A protein surface that mixes aromatic and aliphatic side chains with charges and exposed loop backbone poses a chemical problem: a binder has to cover nonpolar groups while giving a partner to any polar group that it takes away from water. The target here, a DUF7832 domain-containing protein from Deinococcus, presents such a surface, and the binder is a 64-residue minibinder. Every verdict on binding comes from a computed assessment of a predicted structure; nothing is measured.

The target sequence, which may be one domain of the protein: MTIYDKAEWHYNGNFPHDLPAAQGYVHGGMFLGWLADRELLSGKAAAAAAAFRQREQTGAQLYKRLGGVLSSALMTPEGAAFAQDYYSKDSGINDYLADYFDLFMSVLDDMPSVYHVPDTWEHYQLVADMLDQRYAAWQAAAD

The starting binder: MEELLAFLKKKADEVGDEEARQYYKKFAARVGFGSPGDPGSEEAIKKAYRELIEALKRAIKKQQ

The predicted pose of the binder on its target:
Amino acid sequence: MTIYDKAEWHYNGNFPHDLPAAQGYVHGGMFLGWLADRELLSGKAAAAAAAFRQREQTGAQLYKRLGGVLSSALMTPEGAAFAQDYYSKDSGINDYLADYFDLFMSVLDDMPSVYHVPDTWEHYQLVADMLDQRYAAWQAAAD
Amino acid sequence: MEELLAFLKKKADEVGDEEARQYYKKFAARVGFGSPGDPGSEEAIKKAYRELIEALKRAIKKQQ
């Protein structure tokens, strides 16, 4: 089992005083939600994602409900292989945290941190579109 | 640390190399997501810094 991220690493770290701890779940929760939308979650995590797939619960809320630990135990073998190559600290030049940071750079002029990204379906869709592109490129390279 | 990020961004922009810009974004993201609660966080930041320095060296060499 590989742990890629924990929400507690963020909200217990150098985290903005003006934000609730819930904002520490947003970036990891969007990745988790995208795994749900692409059928890359397994077992209990896949079962728990029904409300997310119905847009009744955000990815951050699902992530918190699952314990706020993003690990290979939540994922299919394909999902874990992608996360290993894209989300881990040993990822190549293009990794999720870097892409997430870059995606919202224009917003950061008015926001002091990446943790200020709002937990909305509009922002999720931007991340999901980015993830679709990275996932397709990753799949093509595996061929 | 703000001063270091601004300096390195300026250097990455000056060399005009896409790889160096991508490594700058990776380093800036690790600093921006940096978390003292993560046991590997400081190592990840140091690794990203070293990778950026090497990318800048490669980019400078390409301009010779």

The binder meets the target mainly through helix 2. Its Gln22 and Tyr23 lie against target Ile93, its Lys25 and Arg30 form salt bridges with target Asp102 and Asp95 respectively, and its Phe33 sits among mostly aromatic and aliphatic side chains. The loop that follows reaches target Trp9. Each candidate makes one mutation in the template, meaning the best design so far, which at first is the starting binder.

The first candidate, Y23V, is predicted to bind more weakly than the template. The binder's Tyr23, on helix 2, rests against Ile93 in a target loop, whereas valine makes no consistent contact with the target. Valine is hydrophobic but much shorter than tyrosine, so it probably cannot span the distance.

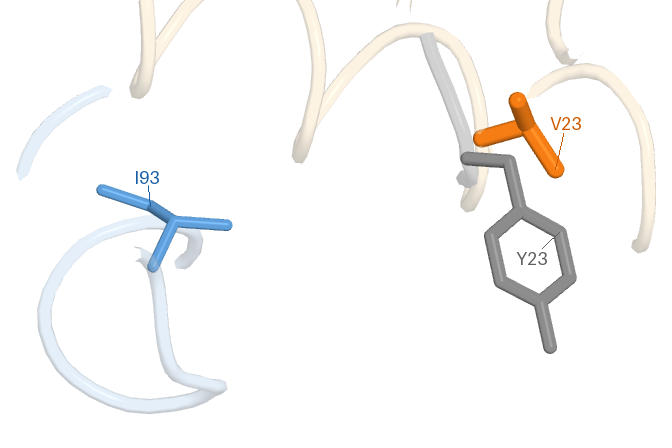
Y23V is shown beside target Ile93, with the old side chain in gray, the new one in orange and the target in blue. Here and below, any dashes link polar atoms that lie close in one sampled model; the text goes by what most predictions agree on, which may be fewer bonds.

With Q22F, one position earlier, predicted binding is reduced. The binder's Gln22 also lies against target Ile93, and a phenyl ring might seem a natural partner for an isoleucine. However, the prediction gives no reliable placement for the mutant, so there are no new contacts from which to explain the loss.

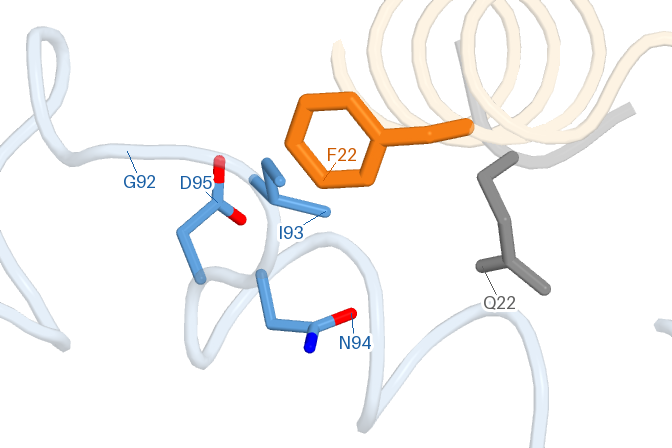
Q22F is shown with target Gly92, Ile93, Asn94 and Asp95.

A29V, further along helix 2, is expected to reduce affinity. In the template, the methyl group of binder Ala29 sits against Ala98 and Phe101 on a target helix. With valine, the bound arrangement is too uncertain to interpret. A branched side chain may be too bulky where the helices meet, although no modelled contact confirms this.

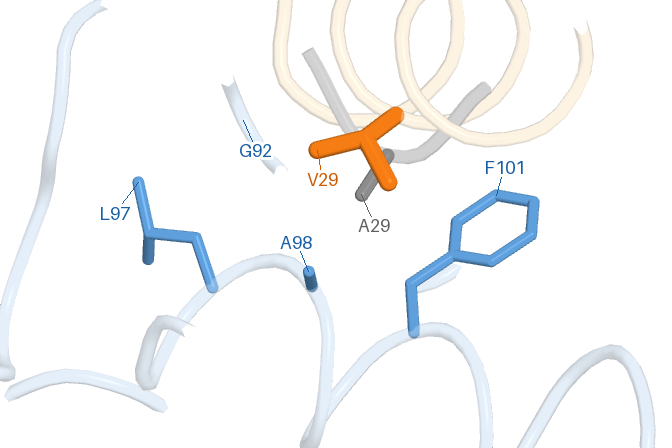
A29V is shown with target Gly92, Leu97, Ala98 and Phe101.

The candidate carrying G32A is predicted to bind far more tightly. The binder's Gly32, on helix 2, only grazes target Val114 and Tyr115, while alanine settles against target Phe101 and Val114. The added methyl probably fills a small hydrophobic gap, and alanine also favors a helix more than glycine does. Elsewhere, binder Lys26 gains contact with target Asp95 and binder Arg30 gains a hydrogen bond to the backbone of target Ser88, although the backbone of binder Phe33 loses its bond to target Tyr115. G32A becomes part of the template.

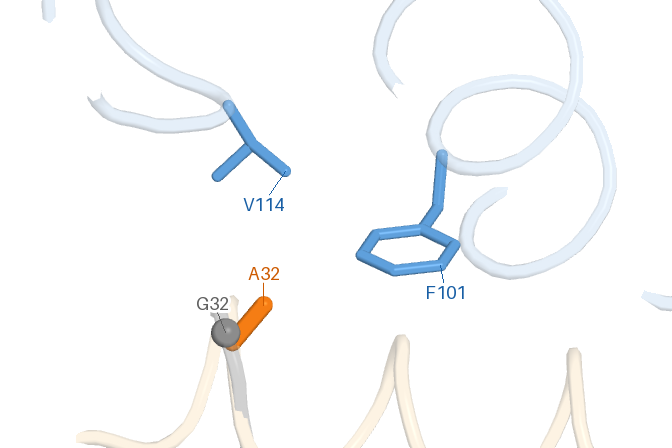
G32A is shown with target Phe101 and Val114.

K26A, made in this new template, greatly reduces predicted binding. From helix 2, the binder's Lys26 donates hydrogen bonds to the backbone of target Ser91 and Gly92 and lies along target Asp95. Alanine gives all this up for a contact with target Ile93, and binder Arg30 also loses its bond to target Ser88. A long side chain ending in an ammonium group appears well suited to the backbone carbonyls of this loop, to which a methyl can offer no hydrogen bond.

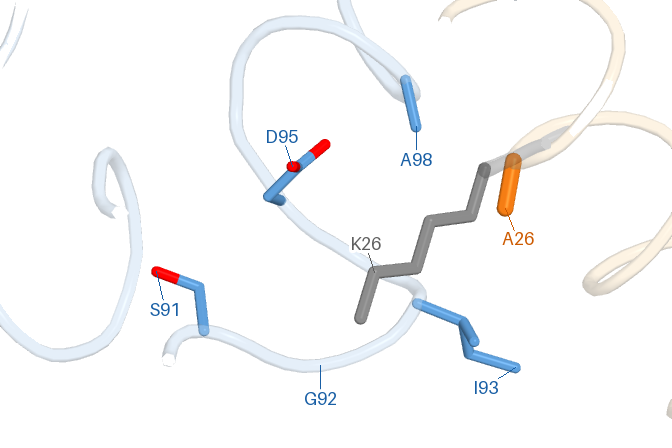
K26A is shown with target Ser91, Gly92, Ile93 and Asp95.

The Q22A candidate is predicted to bind worse. In the current template, binder Gln22 both touches target Ile93 and forms a hydrogen bond to its backbone. Alanine keeps the contact but loses the bond, suggesting that the glutamine amide matters. That reading also fits Q22F, since phenylalanine has no side-chain donor either.

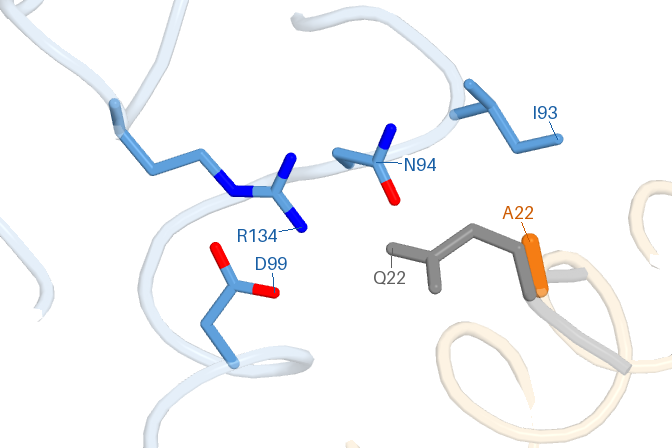
Q22A is shown with target Ile93, Asn94, Asp99 and Arg134.

For R30W, also on helix 2, predicted binding is sharply reduced. The binder's Arg30 forms a salt bridge with target Asp95, bonds to the backbone of target Ser88 and leans on target Lys89. Tryptophan still contacts target Ser88 and Lys89, adds Leu97 and even donates a hydrogen bond to Asp95. Yet the charge pair and the backbone bond are gone, as is the contact between binder Lys26 and target Asp95. A large neutral ring seems a poor substitute for a guanidinium group here, however much surface it touches.

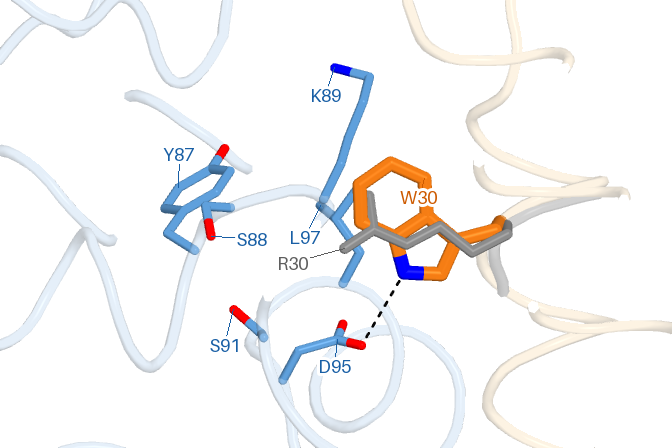
R30W is shown with target Ser88, Lys89, Asp95 and Leu97.

In the binder's loop, S35V is expected to reduce affinity. Ser35 lies against target Trp9 and hydrogen-bonds to its backbone, whereas valine, lacking a hydroxyl, only brushes target Gly13 and Asn14. Binder Phe33 regains its backbone bond to target Tyr115, but binder Arg30 loses its bond to target Ser88. The serine probably helps to fasten the loop to the target.

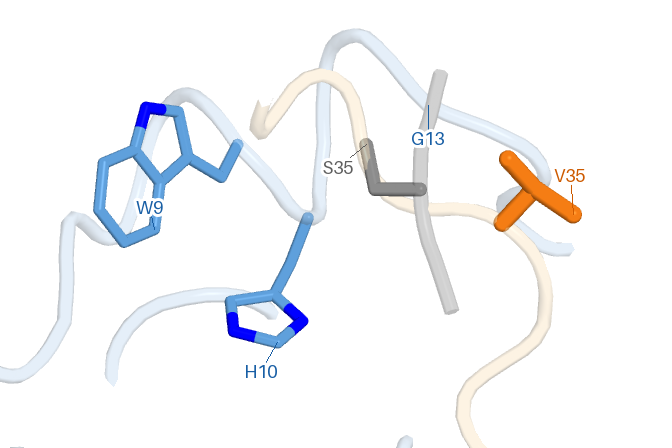
S35V is shown with target Trp9, His10 and Gly13.

F33M leaves predicted binding essentially unchanged. The binder's Phe33, late in helix 2, occupies a pocket lined by target His10, His27, Leu97, Tyr100, Val114 and Tyr115. Methionine reaches all of these except Tyr100, which suggests that a large, flexible nonpolar side chain can stand in for the ring. With no clear gain, the template keeps phenylalanine.

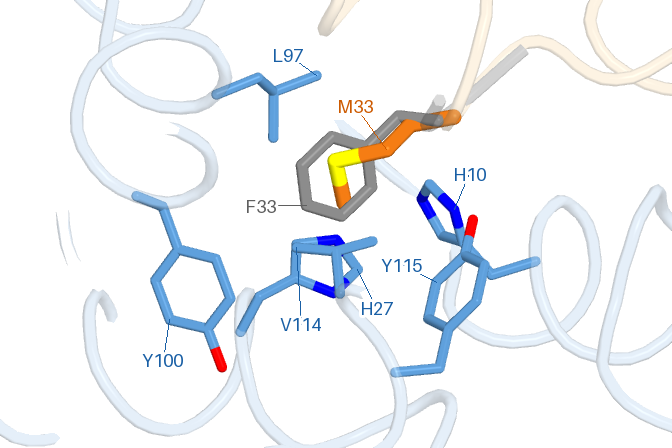
F33M is shown with target His10, His27, Leu97, Tyr100, Val114 and Tyr115.

At the same position, F33Q gives a candidate predicted to bind much more weakly. Of the pocket residues that phenylalanine contacts, glutamine retains only target Leu97 and Val114. The comparison with methionine is useful because the two side chains are similar in length. The likely difference is polarity: an amide is costly to remove from water unless it finds hydrogen-bond partners, and none appears here.

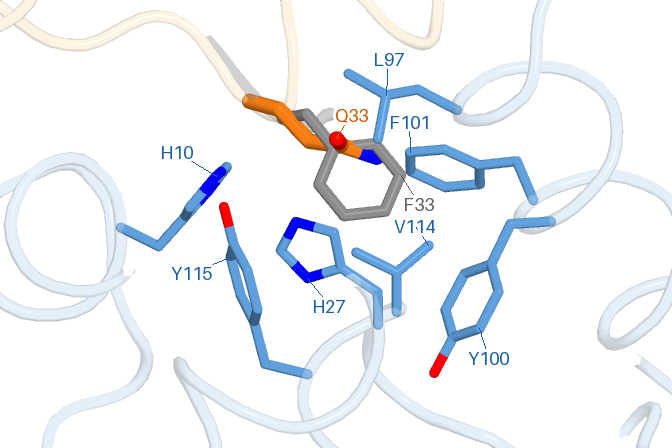
F33Q is shown with target His10, His27, Leu97, Tyr100, Val114 and Tyr115.

A29R is expected to reduce affinity greatly. In the template, binder Ala29 nestles against target Leu97, Ala98 and Phe101. Arginine gains a hydrogen bond to target Ser88 and a salt bridge with target Asp95, but it leaves Phe101, and the binder shifts on the target. Binder Lys26 loses its links to target Ser91 and Asp95, binder Arg30 loses its bond to target Ser88, and binder Lys25 comes close to the like charge of target Arg134. Together with A29V, this suggests that the position has room only for a small residue, and that attractive new contacts can cost more than they bring.

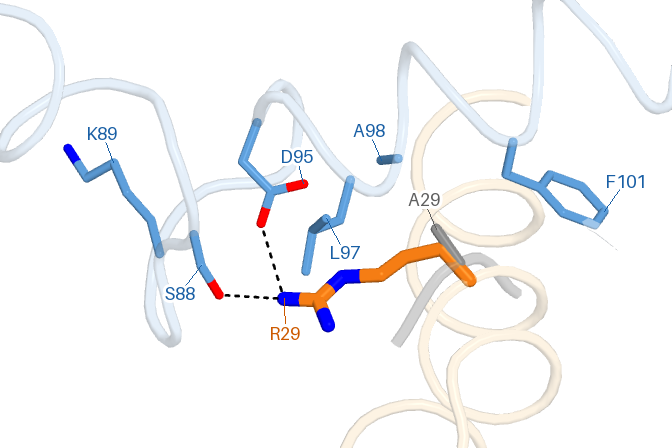
A29R is shown with target Ser88, Asp95, Leu97, Ala98 and Phe101.

With P36F, in the binder's loop, the design is predicted to bind worse. Proline only skims target Gly13 and Asn14, and phenylalanine makes similarly faint contact with target Trp9 and Gly13. These contacts do not explain the result. One possibility is that proline's rigid ring helps to hold the loop in shape.

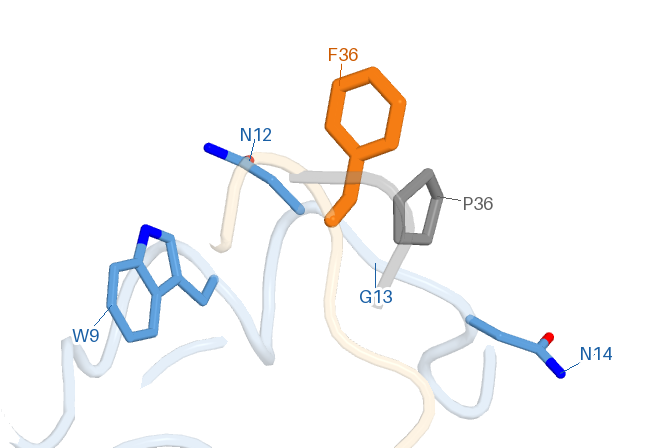
P36F is shown with target Trp9, Asn12, Gly13 and Asn14.

G40E, on helix 3 of the binder, reduces predicted binding. Gly40 lies just within reach of target Lys89, but glutamate forms no lasting contact with that lysine or with anything else on the target. Although binder Pro36 gains contact with target Asn14, binder Asp38 loses both its contact with target Trp9 and its salt bridge with Lys89, and binder Arg30 loses its bond to target Ser88. The added side chain may therefore rearrange the neighboring loop. A nearby opposite charge does not guarantee a salt bridge.

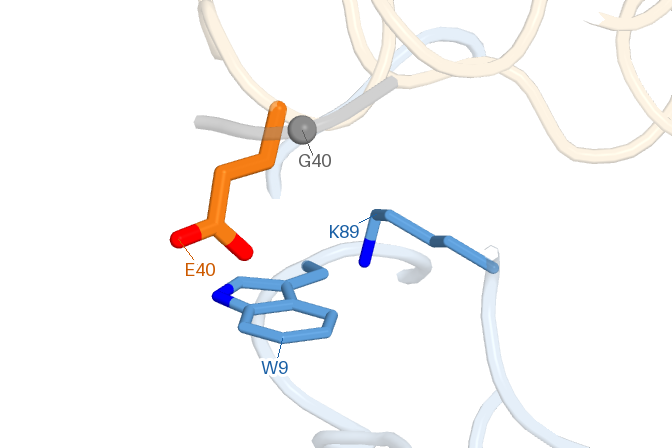
G40E is shown with target Trp9 and Lys89.

Further along helix 3, K47F yields a candidate predicted to bind more weakly. The binder's Lys47 makes only marginal contact with target Lys89, Asp90 and Ser91, and phenylalanine makes no stable contact at all. So little direct contact is lost that the cause is uncertain, but a positive charge may suit the vicinity of Asp90 better than a nonpolar ring does.

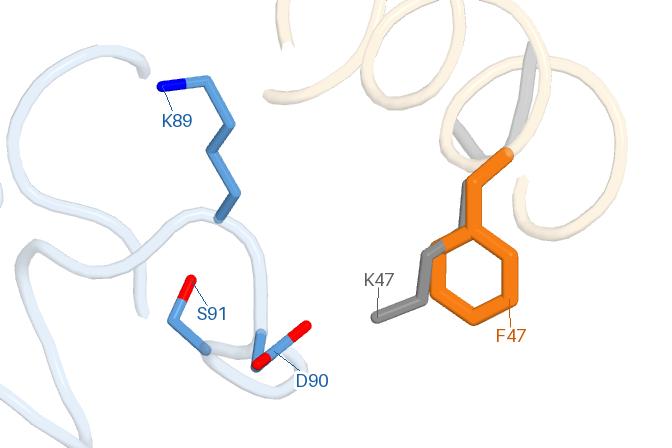
K47F is shown with target Lys89, Asp90 and Ser91.

With G37L, in the binder's loop, predicted binding is improved. Gly37 hydrogen-bonds to target Trp9 through its backbone. Leucine preserves that bond and lays its side chain against target Trp9 and Asn12, and covering part of the broad tryptophan surface is a plausible source of the gain. Binder Lys47 also acquires a hydrogen bond to the backbone of target Lys89 and a salt bridge with target Asp90. G37L joins G32A in the template.

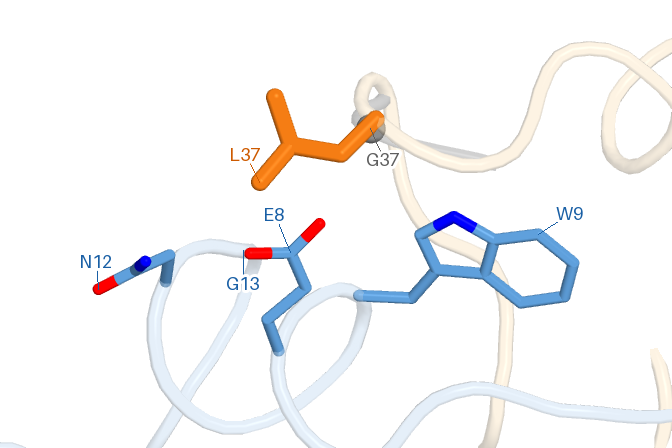
G37L is shown with target Glu8, Trp9, Asn12 and Gly13.

The Y23R candidate is predicted to bind about as well as this template. Arginine rests against target Ile93 as binder Tyr23 does, presumably through its long aliphatic stem. Set beside Y23V, this suggests that reach matters more than aromaticity here. Binder Lys47 loses its new bonds to target Lys89 and Asp90 with no evident net cost, so they may contribute little. The template keeps tyrosine.

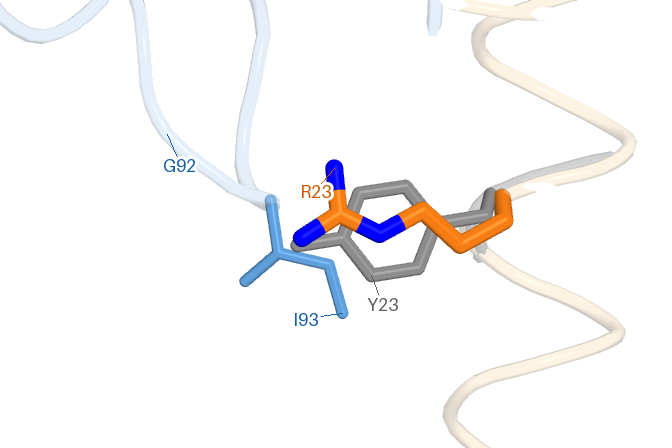
Y23R is shown with target Gly92 and Ile93.

The best design overall is G32A/G37L, which has a confidently modelled interface and is predicted to bind far better than the starting binder.

Its sequence: MEELLAFLKKKADEVGDEEARQYYKKFAARVAFGSPLDPGSEEAIKKAYRELIEALKRAIKKQQ

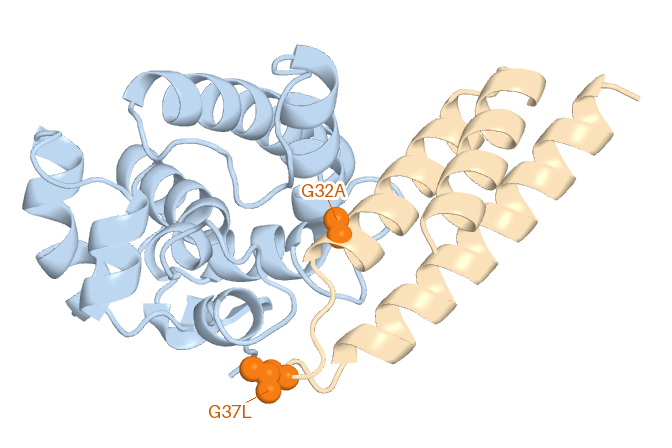
The whole final complex is shown with the target in pale blue, the binder in pale orange and the side chains introduced by G32A/G37L as orange spheres.

The predictions favor a binder whose helix 2 fits closely against the target's nonpolar patch. Binder position 33 needs a large hydrophobic side chain, phenylalanine or methionine, for the pocket around target Leu97, Val114 and Tyr115. Beside target Phe101, alanine is preferred to larger residues at binder position 29 and to glycine at position 32. Along the target loop from Ser88 to Asp95, the favored side chains are long hydrogen-bond donors, above all the binder's positively charged Lys26 and Arg30, supported by Gln22. Binder position 23 needs enough length to reach target Ile93, as tyrosine and arginine have.

Around target Trp9, the predictions favor a binder loop with serine at 35 for hydrogen bonding, proline at 36 and leucine at 37 for added packing, followed by Gly40 and Lys47 on helix 3. They argue against bulk at binder position 29, a polar amide at 33, and trading the polar side chains that engage the target's backbone for hydrophobic ones. Added nonpolar surface is favored where a glycine leaves room beside a hydrophobic target residue and the surrounding polar contacts can largely stay in place.